Researcher: The target is a KOW domain-containing protein from Bacteroidales.

Target sequence: MSVKKKESYKWFAIRVTYGREIKLKAYLDTIKTESFVPLKLTEIIRKGKTKKELLPAIRNLIFIHTNRSTLDILKKELESSIPIRYMIDKARKMPIIVPDDQMKHFIAISGAQDEQTLFLTHIAPVLRNGTRVRVVSGIFKGVEGTIVRIKRDRRIMVNIDGVIAVVSAHIHPSLLEKIDTL

Starting binder: MTEEEQEEIGRRILARMPEEYRREAGEEIKHAGYDVAADLQRQDFNPEELRELIEEIARHEIKDPRIREKFVEVAVEDFSEILRRRAEAAQ

Folding the sequences together gives this model.
Amino acid sequence: MSVKKKESYKWFAIRVTYGREIKLKAYLDTIKTESFVPLKLTEIIRKGKTKKELLPAIRNLIFIHTNRSTLDILKKELESSIPIRYMIDKARKMPIIVPDDQMKHFIAISGAQDEQTLFLTHIAPVLRNGTRVRVVSGIFKGVEGTIVRIKRDRRIMVNIDGVIAVVSAHIHPSLLEKIDTL
Amino acid sequence: MTEEEQEEIGRRILARMPEEYRREAGEEIKHAGYDVAADLQRQDFNPEELRELIEEIARHEIKDPRIREKFVEVAVEDFSEILRRRAEAAQ
């Protein structure tokens, strides 16, 4: 048995059938496989009353931290219960893999569950190629992303290419430093 | 695409399925339509990729091969039109 499996762990972007990502996360937790489902406070109307519930920000999406061989086994095991599909990097024709540091930044922003948090499946041209920055203090200290402006507010965007971007709540500009040196 | 828009696509596909298929596998058909719409929310597909996606989703959601084949036929037609309109709007 190889003891090096953990060294090759990567984040995979995974499609789950018919909104079962929360159920899948619960199962993965029982087998100690790390996963993340982006959640957003969502207003719903139930019997004429408005309620806020924490629901998946993007339907049928889960990130799973594992290696490819374990993931392939998991996919086979789940086929009869909670089928999953790999999201494919169209340029490479391979499963999308998210670097650990980028995933940490994404989790930090999306995990705050702030009502101002935005999830984007398409990035408007005006938001692309913003200045790269790092948060130097506060709850997002160490998070890296790009500056965006939304309704005159400065925010940080973390983009997972081919999958999803998350935009933070307002961040005071004094908490941001440009990343343009070694 | 909103959750309501995704459900509407599923209802439209269901209405185009034969009545006996709707009675036997209506929930499966709706689930498959929902899954295709969810995937299209963040990714564009060329016609070959779209058919492959729809076939893969149908295999997971719809047990009966005859119902699966008809679903693929209907869904490819409906979702191809959606993607065509999105491409025109992007010009």

Modeller: All structures and binding outcomes here are computed predictions, not assay measurements.

Researcher: What does mutating the binder's histidine 31 to serine do?

Modeller: Predicted binding is weaker. His31, in helix 2, rests against the target's Tyr18. Serine is probably too small to cover that ring, but the mutant cannot be placed reliably, so its contacts are uncertain.

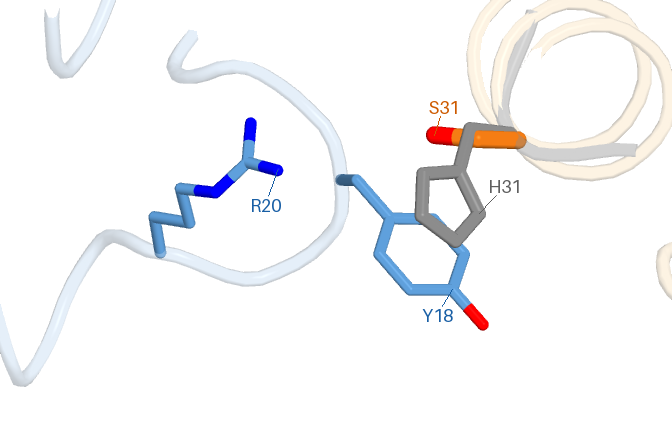
Histidine 31 (gray) to serine (orange), overlaid on the earlier pose, with target Tyr18 and Arg20 in blue. Dashes in these pictures mark polar contacts in a single prediction; the text counts only contacts that most of the models share.

Researcher: And aspartate 39 to glycine, in the same helix?

Modeller: That mutant is far less likely to bind, by the model. Asp39 forms salt bridges with the target's Arg15 and Arg85. Glycine has no charge to offer them and may also loosen the helix, though there is no trustworthy pose to confirm it.

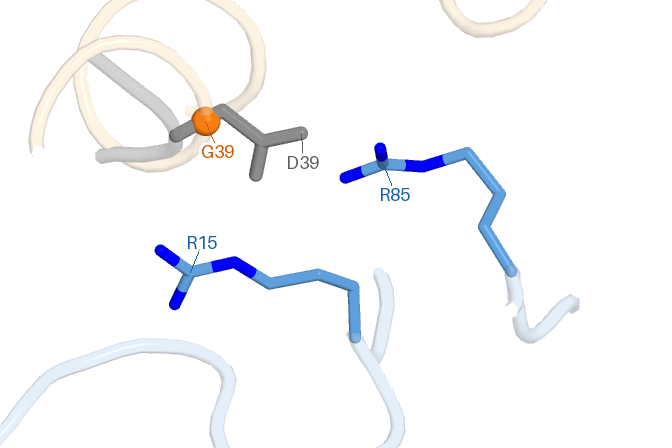
Aspartate 39 to glycine, overlaid on the earlier pose, with target Arg15 and Arg85.

Researcher: What about histidine 31 to arginine?

Modeller: It scores about level with the starting design, which stays. Arginine still lies against the target's Tyr18, and its flat end may substitute for the histidine ring, although it brings positive charge near the target's Arg20.

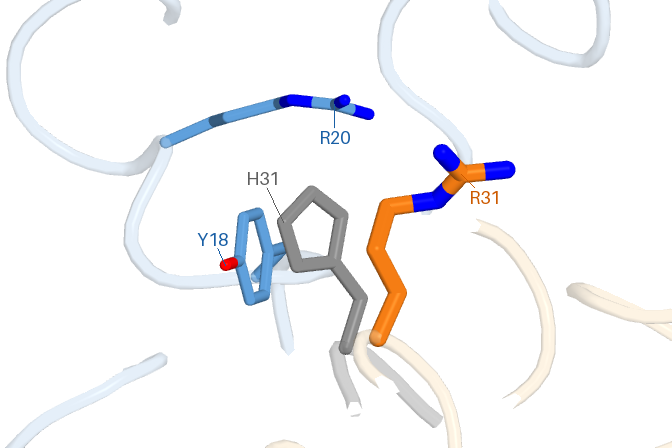
Histidine 31 to arginine, beside target Tyr18 and Arg20.

Researcher: How does arginine 42 to leucine fare?

Modeller: It is predicted to bind much more tightly and becomes the best design so far. At the end of helix 2, Arg42 touched the target's Thr121 and hydrogen-bonded to the backbone of Gly162 and Val163. Leucine keeps Thr121 and settles against the target's Arg15, Ile58 and Met87. A nonpolar side chain likely suits Ile58 and Met87, and it avoids putting positive charge near Arg15.

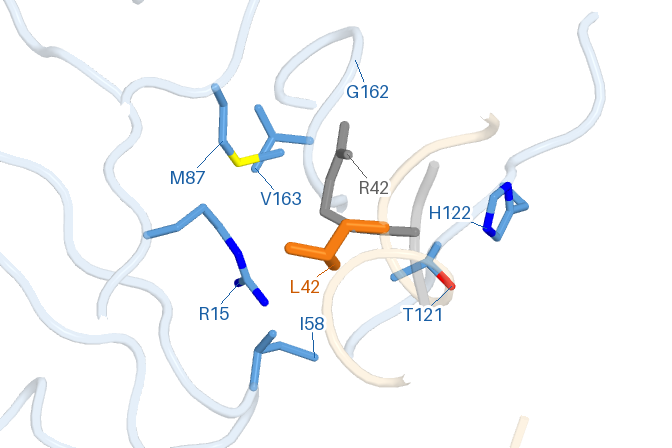
Arginine 42 to leucine, among target Arg15, Ile58, Met87, Thr121, Gly162 and Val163.

Researcher: With Leu42 carried forward, what about histidine 60 to arginine?

Modeller: Predicted binding is far weaker. His60, in helix 3, hydrogen-bonds to the target's Glu79 and leans on Pro83 and Arg85. Arginine keeps the packing but loses the hydrogen bond, and its charge sits close to Arg85, which probably repels it.

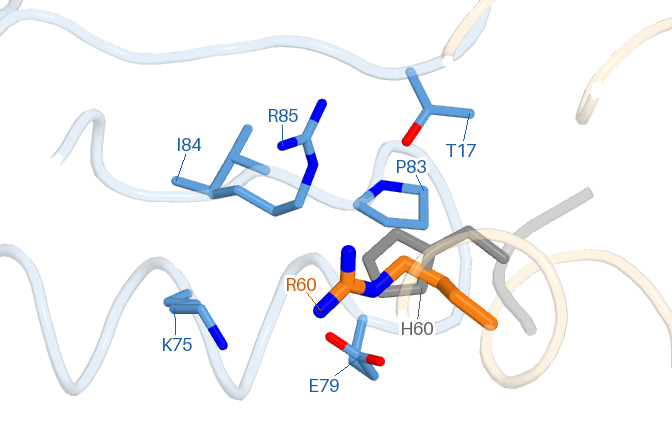
Histidine 60 to arginine, near target Glu79, Pro83 and Arg85.

Researcher: And phenylalanine 45 to methionine, in the loop after helix 2?

Modeller: This scores below the best design so far. Both side chains only graze the target's Lys90, so direct contact explains little. The ring may help hold the binder's loop in shape.

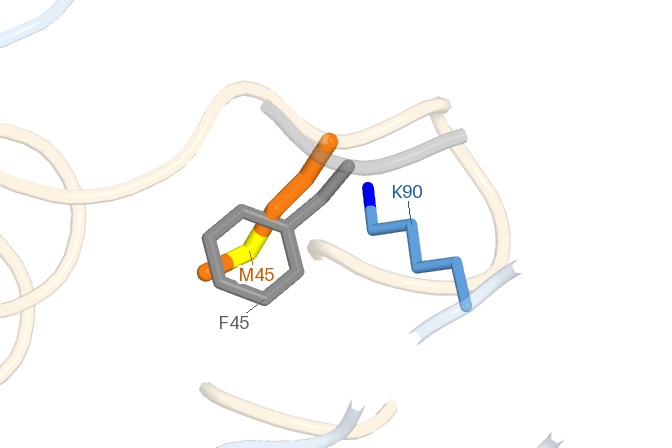
Phenylalanine 45 to methionine, with target Lys90.

Researcher: Next door, what does aspartate 44 to lysine do?

Modeller: Predicted binding is essentially unchanged, so Asp44 stays. Either residue hydrogen-bonds to the target's Lys90 through its own backbone, which may be why reversing the charge is tolerated.

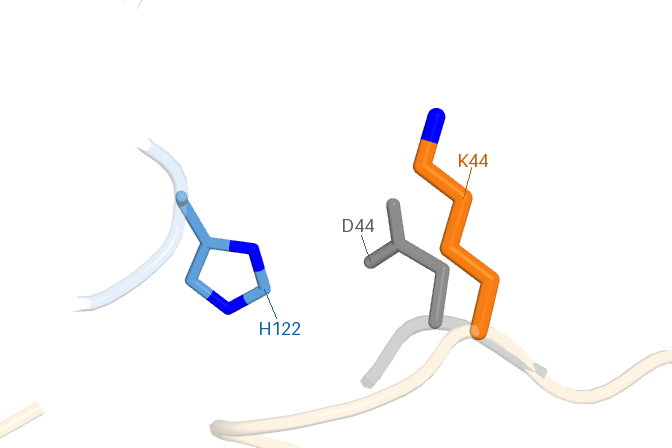
Aspartate 44 to lysine, with target His122.

Researcher: What happens with leucine 42 to valine?

Modeller: It is expected to bind about as well, and Leu42 is retained. The shorter valine gives up the target's Arg15, Ile58, Met87 and Thr121 and touches Val163 instead. Nonpolar character seems to matter more here than the exact partners.

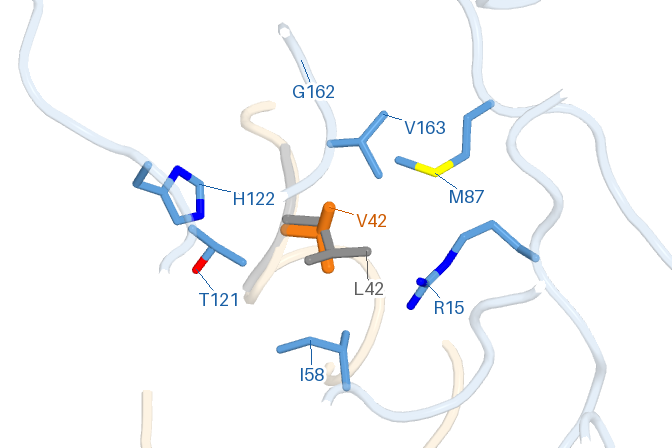
Leucine 42 to valine, among target Arg15, Ile58, Met87, Thr121 and Val163.

Researcher: And tyrosine 34 to aspartate?

Modeller: The mutant scores on a par with the best design so far and is not adopted. Tyr34, in helix 2, lies against the target's Arg59, which aspartate hardly reaches. Either that packing contributes little, or the negative charge compensates.

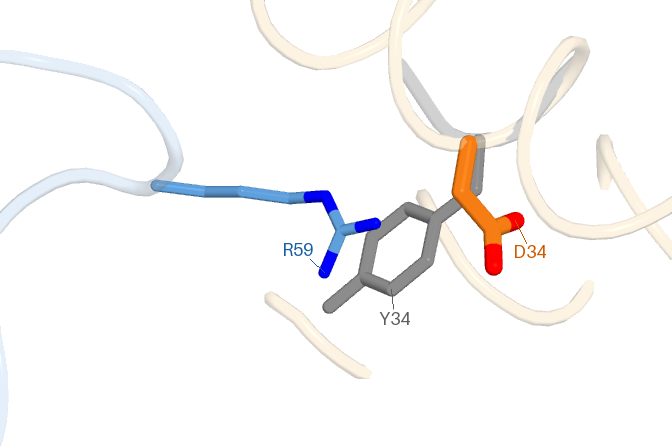
Tyrosine 34 to aspartate, beside target Arg59.

Researcher: How about leucine 42 to aspartate?

Modeller: It is predicted to bind more weakly. Aspartate makes a salt bridge with the target's Arg15 and still touches Thr121, but leaves Ile58 and Met87. The charge pair apparently cannot repay the loss of nonpolar contact and the cost of stripping water from a carboxylate.

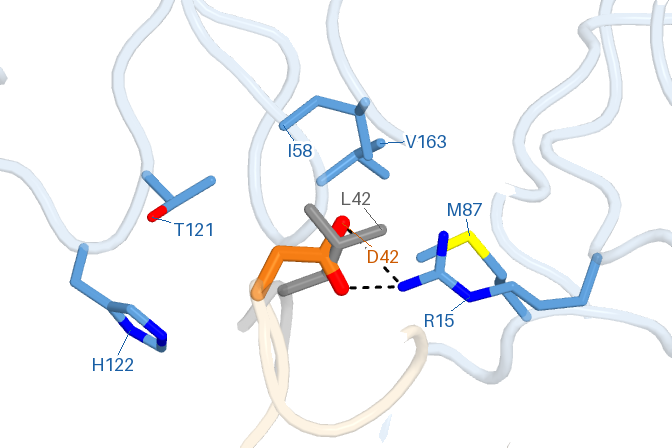
Leucine 42 to aspartate, among target Arg15, Ile58, Met87 and Thr121.

Researcher: What does phenylalanine 45 to threonine do?

Modeller: This is expected to be a much weaker binder. Contact with the target's Lys90 remains marginal, while the binder's nearby Gln43 loses its hydrogen bond to the backbone of target Ile88. Since threonine fares worse than methionine, the loop may need hydrophobic bulk for support.

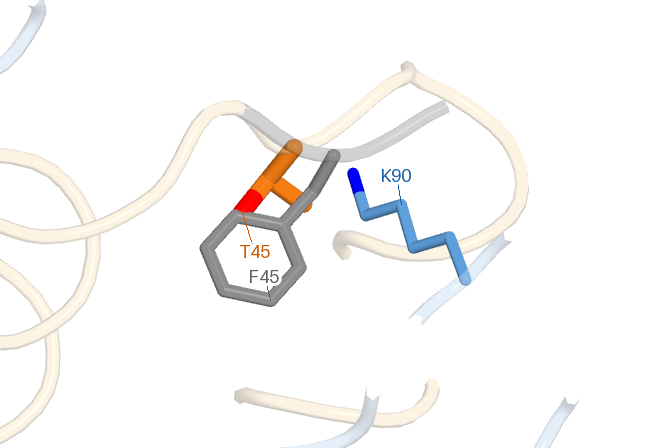
Phenylalanine 45 to threonine, with target Lys90.

Researcher: And aspartate 44 to leucine?

Modeller: By the model, it is less likely to bind. The backbone hydrogen bond to the target's Lys90 survives, so that contact does not explain the drop. Given that lysine is tolerated, this loop position may prefer a polar side chain.

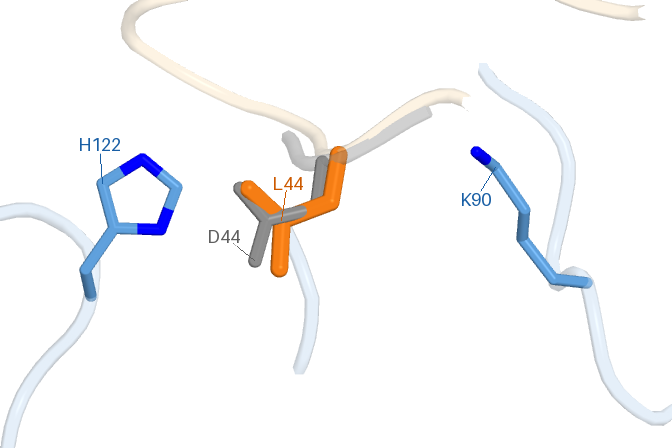
Aspartate 44 to leucine, with target Lys90 and His122.

Researcher: In helix 1, what about glutamate 3 to tyrosine?

Modeller: Predicted binding is stronger, making this the best design so far. In the Leu42 design, Glu3 has no lasting contact with the target. Tyrosine lies against the target's Ile58 and Arg59 and hydrogen-bonds to the backbone of Pro56 and Arg59, so its ring and hydroxyl plausibly anchor helix 1. The binder's Gln6 and Glu7 also engage Arg59, while its Asp35 loses a salt bridge there.

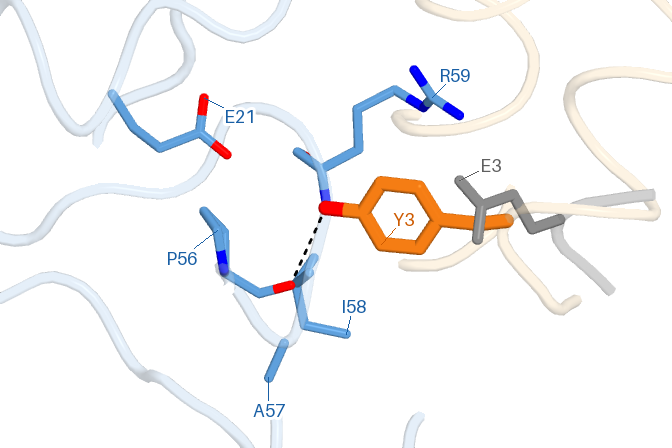
Glutamate 3 to tyrosine, near target Pro56, Ile58 and Arg59.

Researcher: Keeping Tyr3 and Leu42, how does aspartate 39 to asparagine fare?

Modeller: It scores far below the best design so far. Asparagine is similar in size but neutral, and the salt bridges to the target's Arg15 and Arg85 give way to a hydrogen bond with Arg15. Together with the glycine mutant, this suggests that the negative charge is what counts.

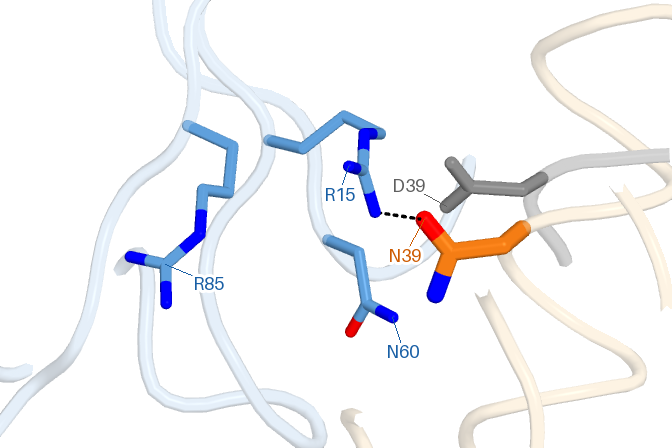
Aspartate 39 to asparagine, with target Arg15, Asn60 and Arg85.

Researcher: And histidine 31 to isoleucine?

Modeller: That mutant is predicted to bind far more weakly. Both residues touch the target's Tyr18, so contact alone does not account for it. Histidine and arginine have flat, polar groups that may suit the tyrosine ring in a way that branched isoleucine and small serine cannot.

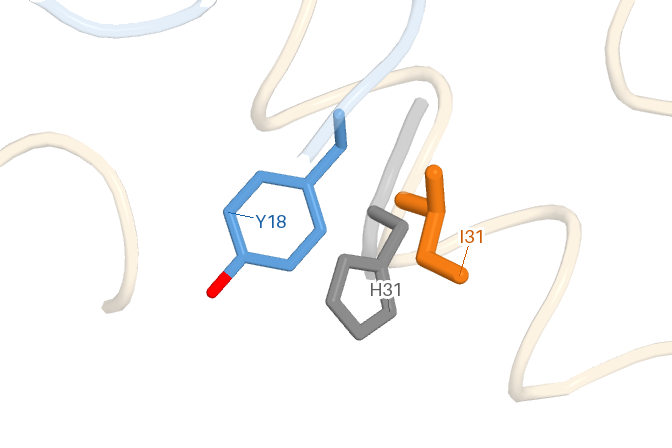
Histidine 31 to isoleucine, beside target Tyr18.

Researcher: In helix 3, what does glutamate 56 to lysine do?

Modeller: A weaker binder is expected. Glu56 rests on the target's Arg85, whereas lysine scarcely brushes it, perhaps because the positive charges repel. Farther away, the binder's Tyr3 also loses part of its hold on target Ile58 and Arg59.

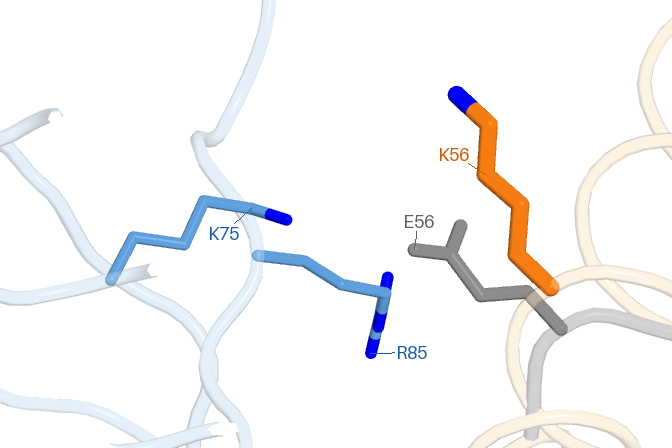
Glutamate 56 to lysine, with target Lys75 and Arg85.

Researcher: And glutamate 56 to tyrosine?

Modeller: Predicted binding is about the same, so Glu56 remains. Tyrosine preserves the packing against the target's Arg85, which suggests that this position can do without a negative charge if that contact holds.

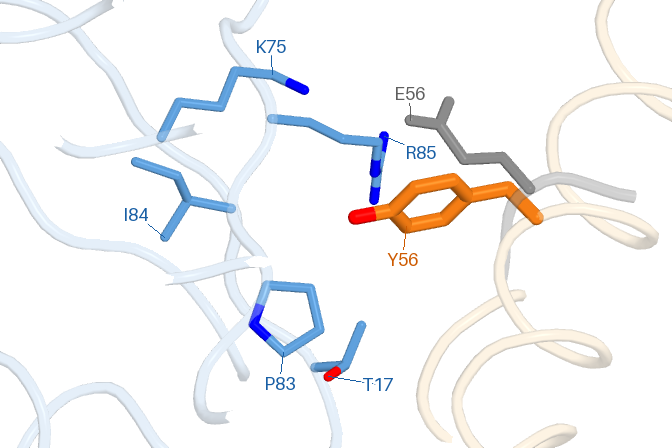
Glutamate 56 to tyrosine, near target Lys75, Pro83 and Arg85.

Researcher: What about glutamate 27 to proline?

Modeller: It scores below the best design so far. Glu27 only skims the target's Tyr18, and proline makes no consistent contact. Lacking a backbone amide hydrogen, proline may disturb helix 2 and shift helix 1, where Tyr3 and Gln6 lose hydrogen bonds to target Arg59.

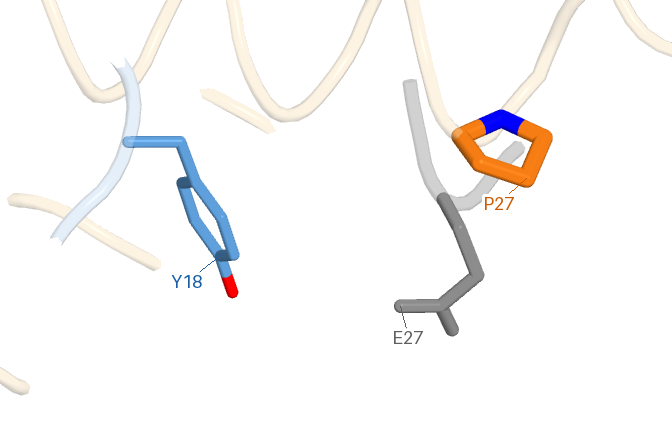
Glutamate 27 to proline, with target Tyr18.

Researcher: Which design is best overall?

Modeller: The one combining arginine 42 to leucine with glutamate 3 to tyrosine. It is predicted to bind far more tightly than the start, and its interface is modelled with confidence.

Final binder: MTYEEQEEIGRRILARMPEEYRREAGEEIKHAGYDVAADLQLQDFNPEELRELIEEIARHEIKDPRIREKFVEVAVEDFSEILRRRAEAAQ

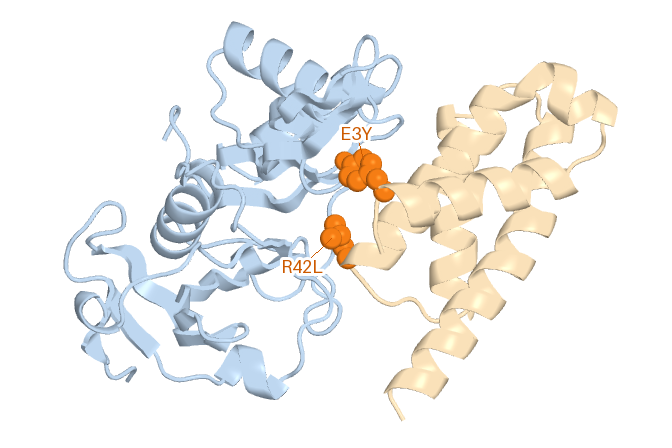
The final complex, with the target pale blue, the binder pale orange, and the binder's Tyr3 and Leu42 as orange spheres.

Researcher: What does this target want from a binder?

Modeller: The predictions favor a nonpolar residue at binder position 42, either leucine against the target's Ile58 and Met87 or valine against its Val163, and tyrosine at position 3, along target Pro56 to Arg59. They favor a negative charge at 39 for the target's Arg15 and Arg85, histidine or arginine at 31 for its Tyr18, and histidine at 60 for its Glu79. Glutamate or tyrosine serves at binder position 56. The binder's loop does best with phenylalanine at 45 and a polar residue at 44, while 34 accepts tyrosine or aspartate.

They disfavor neutralizing the binder's Asp39, charging position 42, and placing positive residues at 56 or 60, beside the target's Arg85. They also argue against serine or isoleucine at binder position 31, leucine at 44, smaller side chains at 45 and proline at 27.